# Swaps in a minibinder against TadA

The target is the Flp pilus assembly complex ATPase component TadA, from Rhizobiaceae.

Target sequence: MPSALLGRNDFYNFLRTAIVNQVTILISGGTSTGKTTFLNACLHCVPEHERILTLEDTLELSPPHKNVVSLLASKGNQGTSNVTIQDLLEASLRMRPDRLFVGEVRGAEVFSFIQAVNTGHPGSMCTVHADRPSAAYERLALMVMQSGMAPTLTKTELIDYIKSIIPVVVQLGRENGRRGVSEIFYARAKNGN

Starting binder sequence: GFTEEEEEELEKYLNKFFQRYIEILRKLEESKDEEERKKLRKELSEMTDTFAEIMKYVKRKRQ

Co-folded model of the target and the binder:
């Protein structure tokens, strides 16, 4: 399903504009909605001079940039050391990235990703498996809670914090048999910051 | 940063803005009239420029 969402969709100019202006976007989608293909298209919109780090379990992202470090976790792979996406994300912050692209977040790395965006990496992106924007935020909060990364925050506080850092969700889905962007959602940030 | 009232107004504006954006994309999928399609694409382009200006403003205000 290469680039079908981008090639059919007059959405390209919005996407390029958002990415050039370092808008942090969460890509949410269910099974077979094209999350990885969409994220790959986003990478092609990132300015050429930027230093890009990609973090994946399986090598699927193909950024065209010259200044790229592609980091591959070994947790789901046979043969080598046990390196998680969380490990790679922590290491990546010492590599002076302009932006981080995480193929899909599933666990502890969510909190570290949010902190990275908040501390100097705006316009970084990741995908999450969810069927609507509110579910995407809830799923991120639950991943953080289950990982123990922010034990003093309640679910509600985590959701509010995540929304303050990642206020835009692009929801991928199917409508009348068509795949595409079904919703763009802007989340209200509580407490103004 | 933004006051709570300003955050609420921004939320309402941007979500209505995005609803219109998605609506135009859907109309483009249905439309066979090239003049209508050209008009709709112009509207998307103008909305995209407006979005960029809003996000730059938001970024400045939150610094």
């Amino acid at each position: 399903m290469p680039s079908a969402l981008l090639g059919r969709n007059d959405f390209y100019n919005f996407l390029r504009t958002a990415i050039v202006n370092q808008v942090t976007i969460l890509i949410s989608g269910g099974t077979s909605t094209g999350k990885t293909t969409f994220l790959n298209a986003c990478l092609h919109c990132v300015p050429e001079h930027e230093r890009i780090l990609t973090l994946e379990d399986t090598l699927e992202l193909s950024p065209p940039h010259k200044n790229v470090v592609s980091l591959l976790a070994s947790k789901g792979n046979q043969g080598t050391s046990n390196v998680t996406i969380q490990d790679l994300l922590e290491a990546s912050l010492r590599m002076r990235p302009d932006r981080l692209f995480v193929g899909e977040v599933r666990g502890a790395e969510v909190f570290s990703f949010i902190q990275a965006v908040n501390t100097g990496h705006p316009g970084s992106m990741c995908t999450v498996h969810a069927d609507r924007p509110s579910a995407a935020y809830e799923r991120l909060a639950l991943m953080v809670m289950q990982s123990g990364m922010a034990p003093t925050l309640t679910k509600t506080e985590l959701i509010d914090y995540i929304k303050s850092i990642i206020p835009v969700v692009v929801q991928l889905g199917r409508e009348n048999g068509r795949r595409g962007v079904s919703e763009i959602f802007y989340a209200r940030a509580k407490n103004g910051n | 940063g933004f006051t709570e009232e300003e955050e609420e107004e921004l939320e309402k504006y941007l979500n209505k803005f995005f609803q219109r954006y998605i609506e135009i994309l859907r109309k483009l999928e249905e439309s066979k009239d090239e003049e209508e399609r050209k008009k709709l694409r112009k509207e998307l382009s103008e909305m995209t420029d407006t979005f960029a200006e809003i996000m730059k403003y938001v970024k400045r205000k939150r610094q």

All structures and binding outcomes described here are computed predictions, not measurements.

1. The first trial makes the swap Y21W in the binder's helix 1, where the tyrosine rests against target F11 and F14. Is predicted binding lower or higher after Y21W? Lower, so the starting design remains the current lead. The tryptophan keeps target F14 but trades F11 for D10. Its larger ring probably fits this aromatic patch less well.

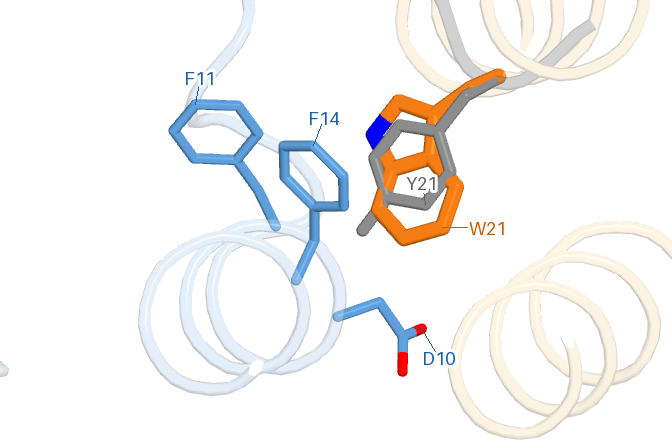
Y21W, with the old side chain in gray, the new one in orange, and target D10, F11 and F14 in blue. Here and below, any dashes link polar atoms that lie close in one sampled model; the description keeps to bonds found in a majority of the models.

2. E4M and L25K both alter helix 1, where E4 grazes target R188 and L25 lies against target D10 and F11. Would the pair be expected to mature affinity? No, it sharply erodes predicted affinity. The variant cannot be placed reliably on the target. Putting a charge beside the ring of target F11 may be costly, though the two swaps are not tested separately.

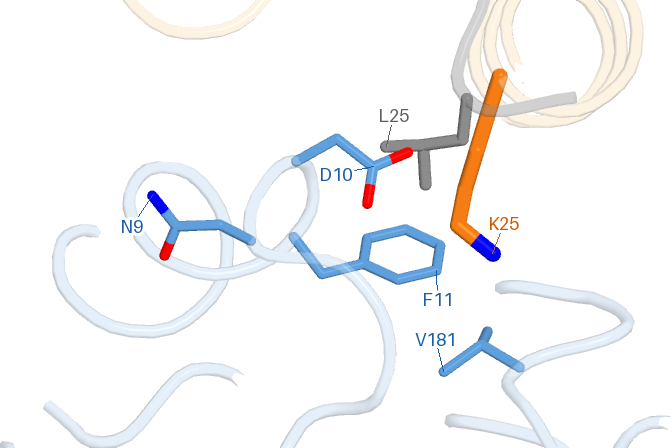
L25K with target N9, D10, F11 and V181.

3. E8Q changes a helix 1 glutamate that touches target R188, and R41Y replaces a helix 2 arginine that forms a salt bridge with target D10. Is this variant predicted to bind worse than the current lead? Yes, far worse, and its bound position is uncertain. Each swap removes a charge that complements its target neighbor, so either or both could be responsible.

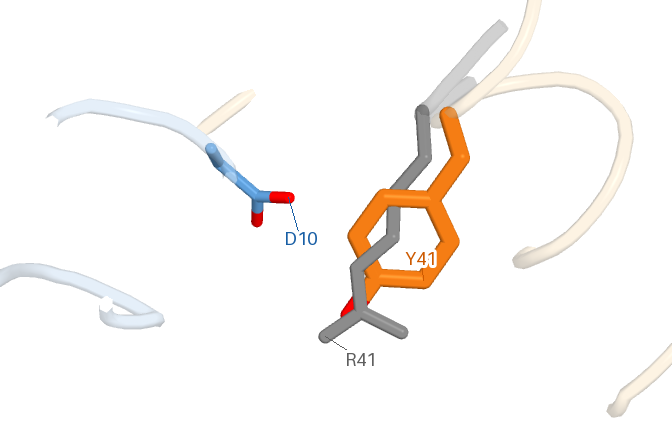
R41Y beside target D10.

4. E11Q turns an acid into an amide at a helix 1 position that leans on target R188. Is it a predicted gain-of-affinity swap? No, it reduces modelled affinity. Q11 still touches target R188 and adds a hydrogen bond to its backbone, while binder N15 shifts its packing from target Y186 to F185. These contacts do not clearly explain the decline.

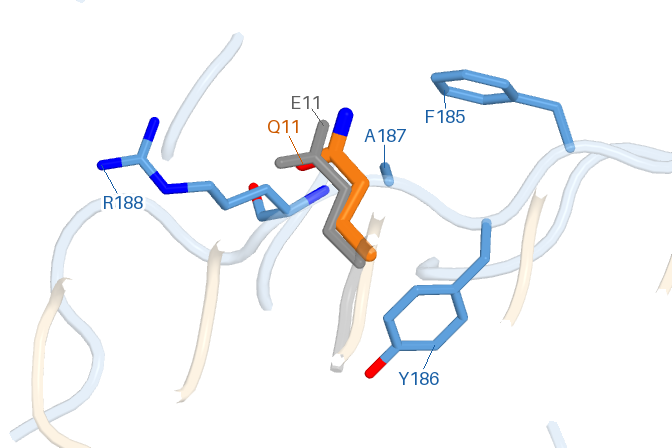
E11Q with target F185, Y186, A187 and R188.

5. F2M falls in the binder's opening loop, where the phenylalanine has no lasting contact with the target. Does it disrupt the modelled association? No, association is predicted to improve, and F2M is carried forward in the current lead. M2 only brushes target N191, and binder E29 now meets target R8 far from the swap. Neither contact offers a firm explanation for the gain.

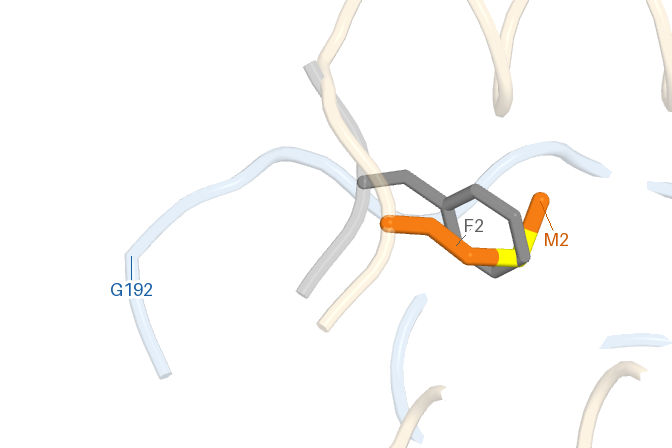
F2M near target G192.

6. N15H and R41I come together. In helix 1, N15 touches target F185 and Y186 and hydrogen-bonds to the Y186 backbone, while binder R41 pairs with target D10. With these swaps, is the binder expected to hold on any differently? Yes, it loses much of its predicted hold, and no dependable bound arrangement emerges. Isoleucine cannot form the salt bridge, and histidine may miss the backbone bond, but their shares of the loss are unknown.

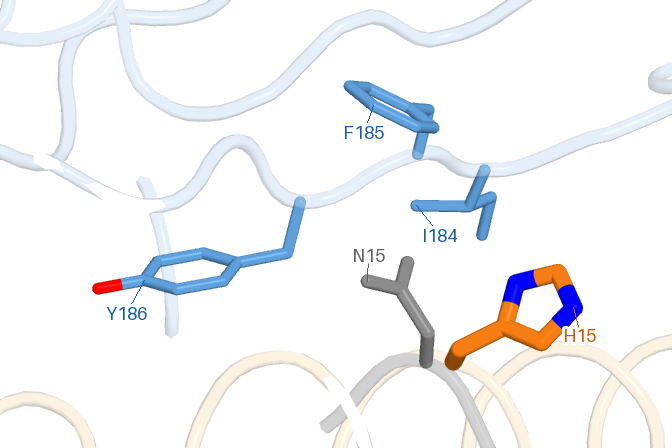
N15H with target I184, F185 and Y186.

7. F51N replaces a helix 2 ring that sits against target F14 and A18. Is computed binding lower or higher afterward? Much lower, with no trustworthy placement of the binder. This swap comes alone, so the loss can be traced to position 51. A small polar amide presumably cannot cover the nonpolar surface of the target helix as phenylalanine does.

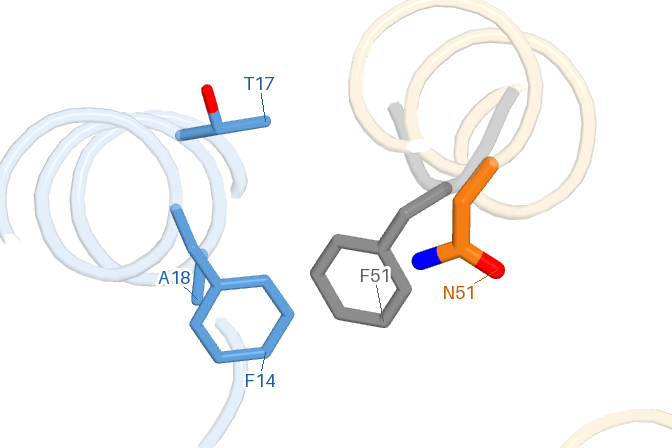
F51N laid onto the earlier design's pose, with target F14, T17 and A18.

8. T3H changes a binder loop residue that skims target N191. Its companion, E11D, shortens a glutamate that in the current lead touches target R188 and hydrogen-bonds to its backbone. Would this count as an affinity-maturing change in the model? No, predicted affinity falls steeply, and the new contacts cannot be assigned. Aspartate's shorter reach and poorer fit in helices may matter, but the histidine could also contribute.

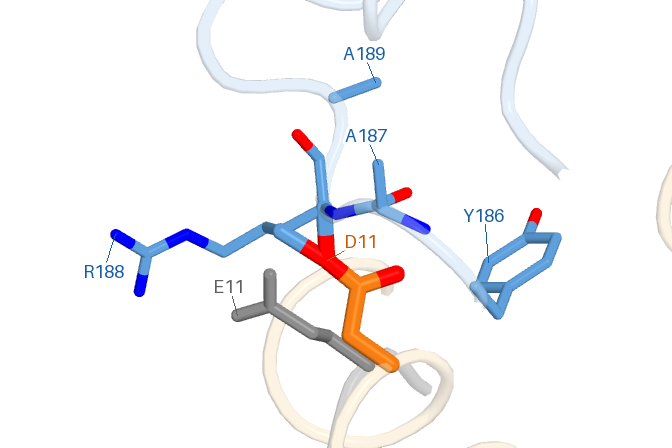
E11D with target Y186, A187, R188 and A189.

9. I22R and E29D lie in the later part of helix 1, where I22 nestles against target V181 and I184 and E29 meets target R8. Is the variant expected to bind worse than the current lead? Yes, by a wide margin, and the model settles on no clear complex. A long, charged arginine seems ill suited to those nonpolar strand residues, although its effect is not separated from that of E29D.

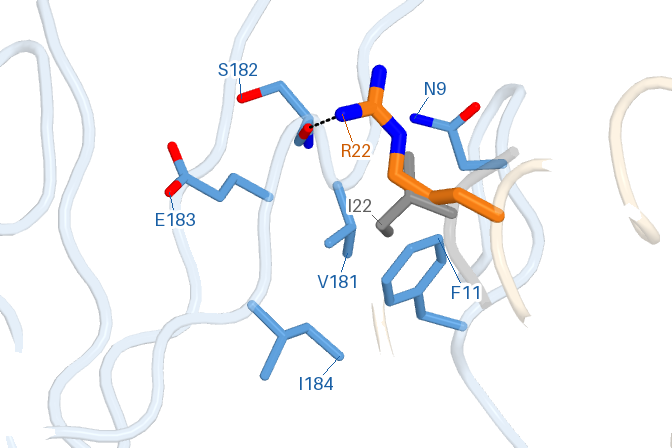
I22R with nearby target residues, including F11, V181 and I184.

10. E11F and R26Q replace two helix 1 residues that hydrogen-bond to the target backbone, E11 at R188 and R26 at S182. Is a gain of affinity predicted? No, computed affinity is greatly reduced. Binder F11 lies against target F185 and R188, Q26 just reaches target E175, and both hydrogen bonds are gone. The ring may be too bulky here, or losing the arginine may be the greater cost.

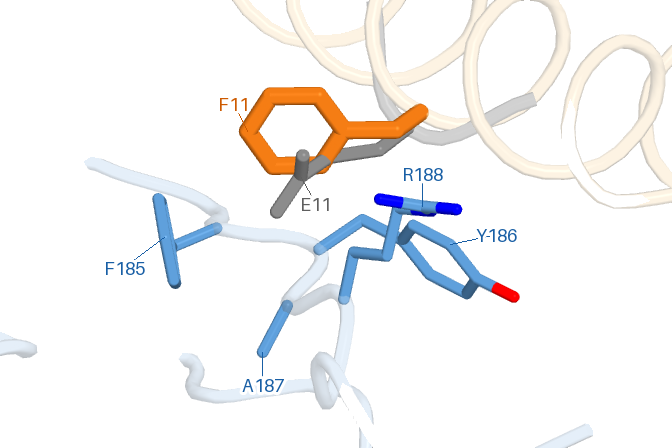
E11F with target F185, Y186, A187 and R188.

11. N15L exchanges the asparagine beside target F185 and Y186, hydrogen-bonded to the latter's backbone, for a nonpolar residue of similar size. Does it disrupt the predicted association? Yes, severely, leaving the binder's position unresolved. Leucine's side chain cannot form hydrogen bonds, which suggests that this stretch of target strand needs a well-placed polar partner as well as close packing.

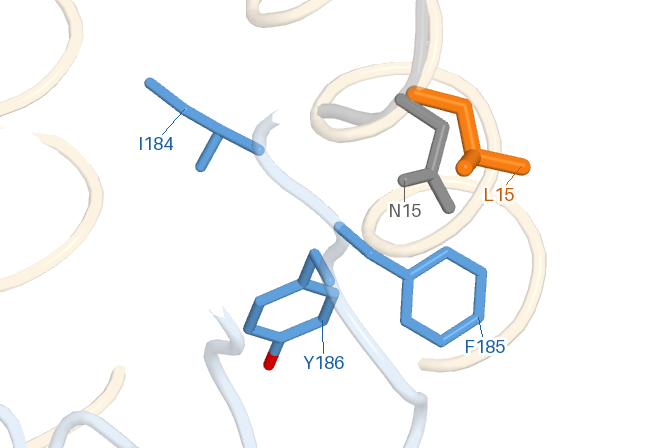
N15L laid onto the earlier design's pose, with target I184, F185 and Y186.

12. E11A trims the glutamate bonded to the backbone of target R188, and L14M changes a leucine one helical turn away that rests on target Y186. Does the modelled binder hold on any differently? Yes, it is predicted to hold on better, and both swaps join the current lead. A11 still touches target R188, without the hydrogen bond, and M14 stays on target Y186. Binder F51 gains target T17, while binder E29, R41 and R62 give up contacts with target R8, D10 and Y186, respectively. Alanine may steady the helix and flexible methionine may adapt to the tyrosine ring, but neither can be credited alone.

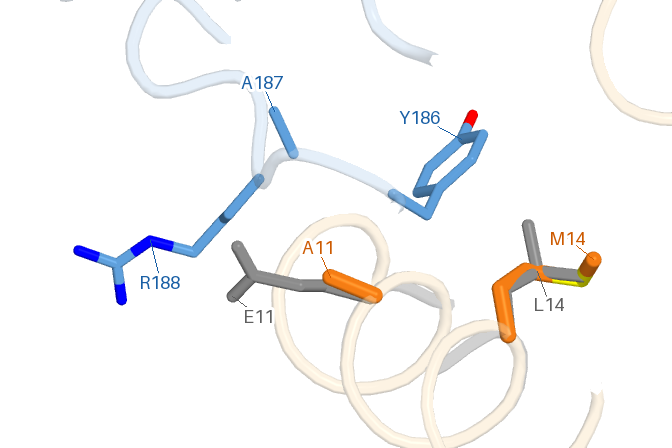
E11A and L14M with target Y186, A187 and R188.

13. M14F puts a ring in place of the methionine now lying against target Y186. Is predicted binding lower or higher after this swap? Far lower. The new phenylalanine still contacts target Y186, and binder R62 regains its hydrogen bond to that tyrosine, but binder R26 loses its bond to the target S182 backbone. A rigid ring, bulkier than leucine or methionine, may shift how the helix sits.

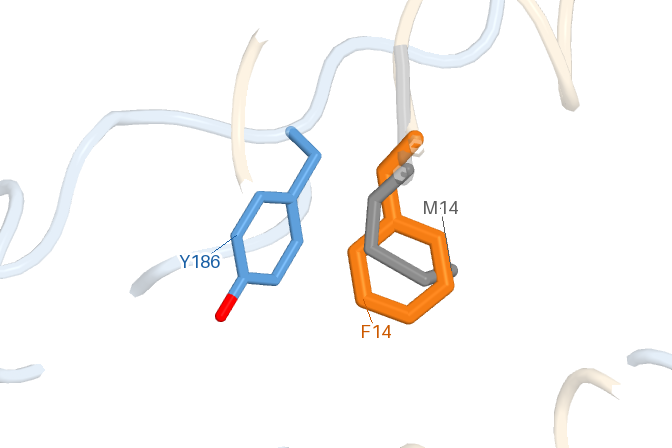
M14F beside target Y186.

14. F18Q replaces a helix 1 ring set among target F14, I184 and Y186, while V58L enlarges a helix 2 residue in glancing contact with target Y186. Would these swaps be expected to mature affinity? No, they erode predicted affinity badly, and no reliable binding mode is found. Loss of the ring's nonpolar contacts is the likelier cause, given how little V58 touches, though the trial does not isolate it.

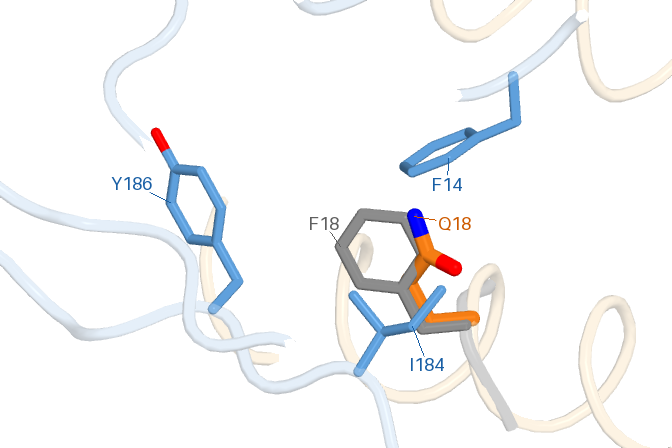
F18Q laid onto the earlier design's pose, with target F14, I184 and Y186.

15. E23K reverses the charge of a helix 1 residue that has no regular partner on the target. Is this variant predicted to bind worse than the current lead? No, it is about equivalent, and the swap is not kept. K23 likewise makes no sustained contact, which probably explains why either charge is tolerated.

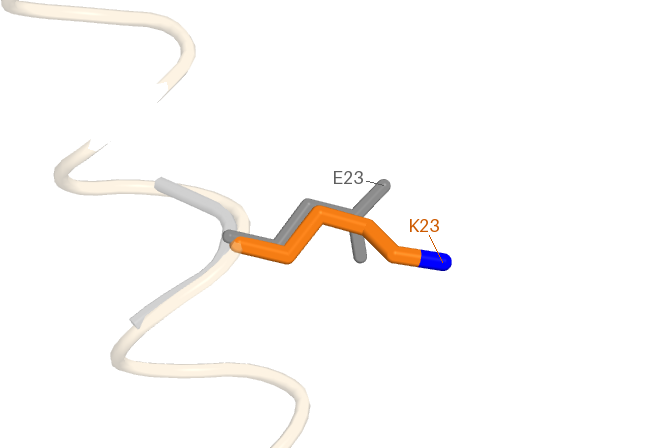
E23K, with no target residue close enough to be drawn.

16. N15Q lengthens the binder amide that bonds to the target Y186 backbone, and F18Y adds a hydroxyl to the ring touching target F14, I184 and Y186. Do they make a gain-of-affinity pair in the model? No, predicted affinity drops heavily, and the bound geometry is left in doubt. The longer amide may overshoot its partner, or the hydroxyl may be buried unfavorably. Even conservative swaps can be costly at closely fitted positions.

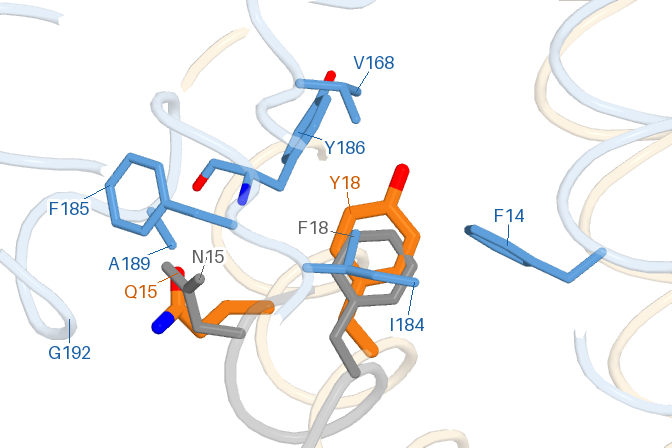
F18Y and N15Q with nearby target residues, including F14, I184, F185 and Y186.

17. E4D shortens an acid at the start of helix 1 that lightly touches target K190, and Y21F removes the hydroxyl from a ring resting on target F14. Do they disrupt the computed association? No, they are predicted to promote it, and both enter the current lead. D4 contacts target N191 and hydrogen-bonds to its backbone, while F21 reaches both target F11 and F14. Binder I22 loses target V181, and binder F51 loses target T17. The gain could come from the new bond, the more nonpolar ring, or both.

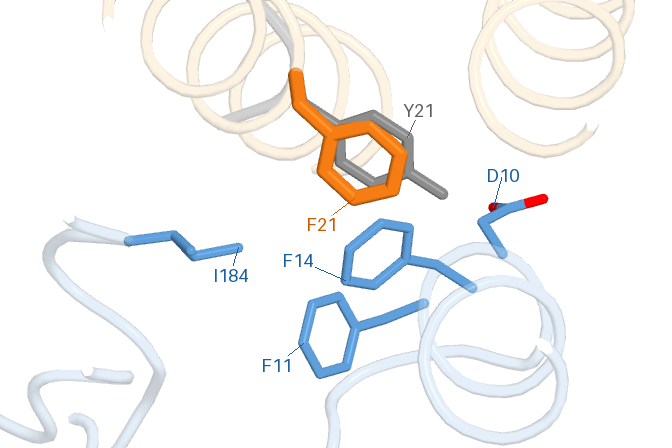
Y21F with target D10, F11, F14 and I184.

18. I22L moves the branch point of a helix 1 side chain that leans on target I184. With leucine there, is the binder expected to hold on any differently? Not really; predicted binding is about the same, and the current lead keeps isoleucine. L22 touches target V181, E183 and I184, and binder D4 gains a hydrogen bond to target N191. The added contacts bring no clear benefit, suggesting that either aliphatic side chain serves.

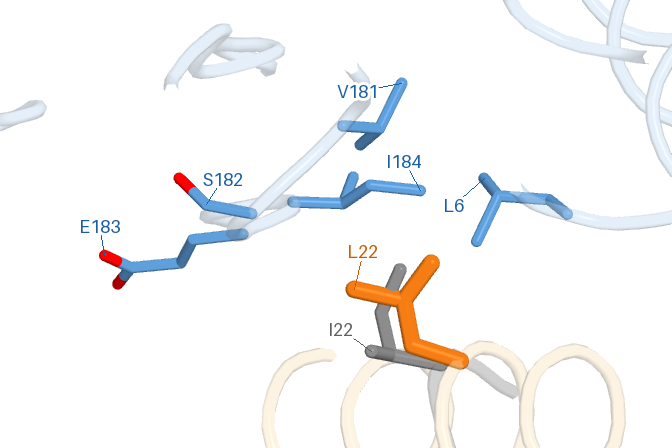
I22L with nearby target residues, including V181, E183 and I184.

The best design overall carries F2M, E4D, E11A, L14M and Y21F. It is predicted to bind far better than the starting design, and its interface is modelled with confidence.

Final binder sequence: GMTDEEEEELAKYMNKFFQRFIEILRKLEESKDEEERKKLRKELSEMTDTFAEIMKYVKRKRQ

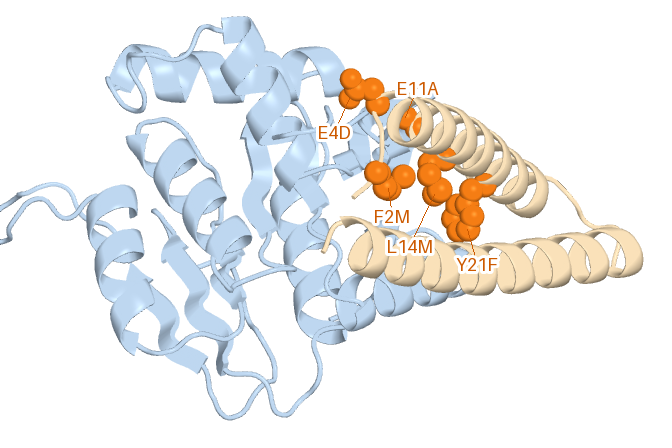
The whole final complex, with the target in pale blue, the binder in pale orange and the side chains that differ from the start as orange spheres.

The predictions favor a nonpolar binder face over target F11, F14, A18, V23 and I184. Phenylalanines at binder positions 18, 21 and 51 gather around target F14, supported by isoleucine or leucine at 22, leucine at 25 and the untested M55. At target Y186, they favor a nonaromatic hydrophobic residue such as methionine at binder position 14, with asparagine at 15 to bond to the backbone.

Around that core, the favored design keeps salt bridges from binder E8 to target R188 and from binder R41 to target D10. It also has a small alanine at 11 and an aspartate at 4 that reaches target N191, though support for each of these choices comes from paired swaps. Methionine at 2 helps for unclear reasons.

The predictions most directly discourage larger rings at binder positions 14 and 21, leucine at 15, glutamine at 11 and a small polar residue at 51. Paired swaps also argue against polar groups at 18, positive charges at 22 and 25, and giving up the arginine at 41.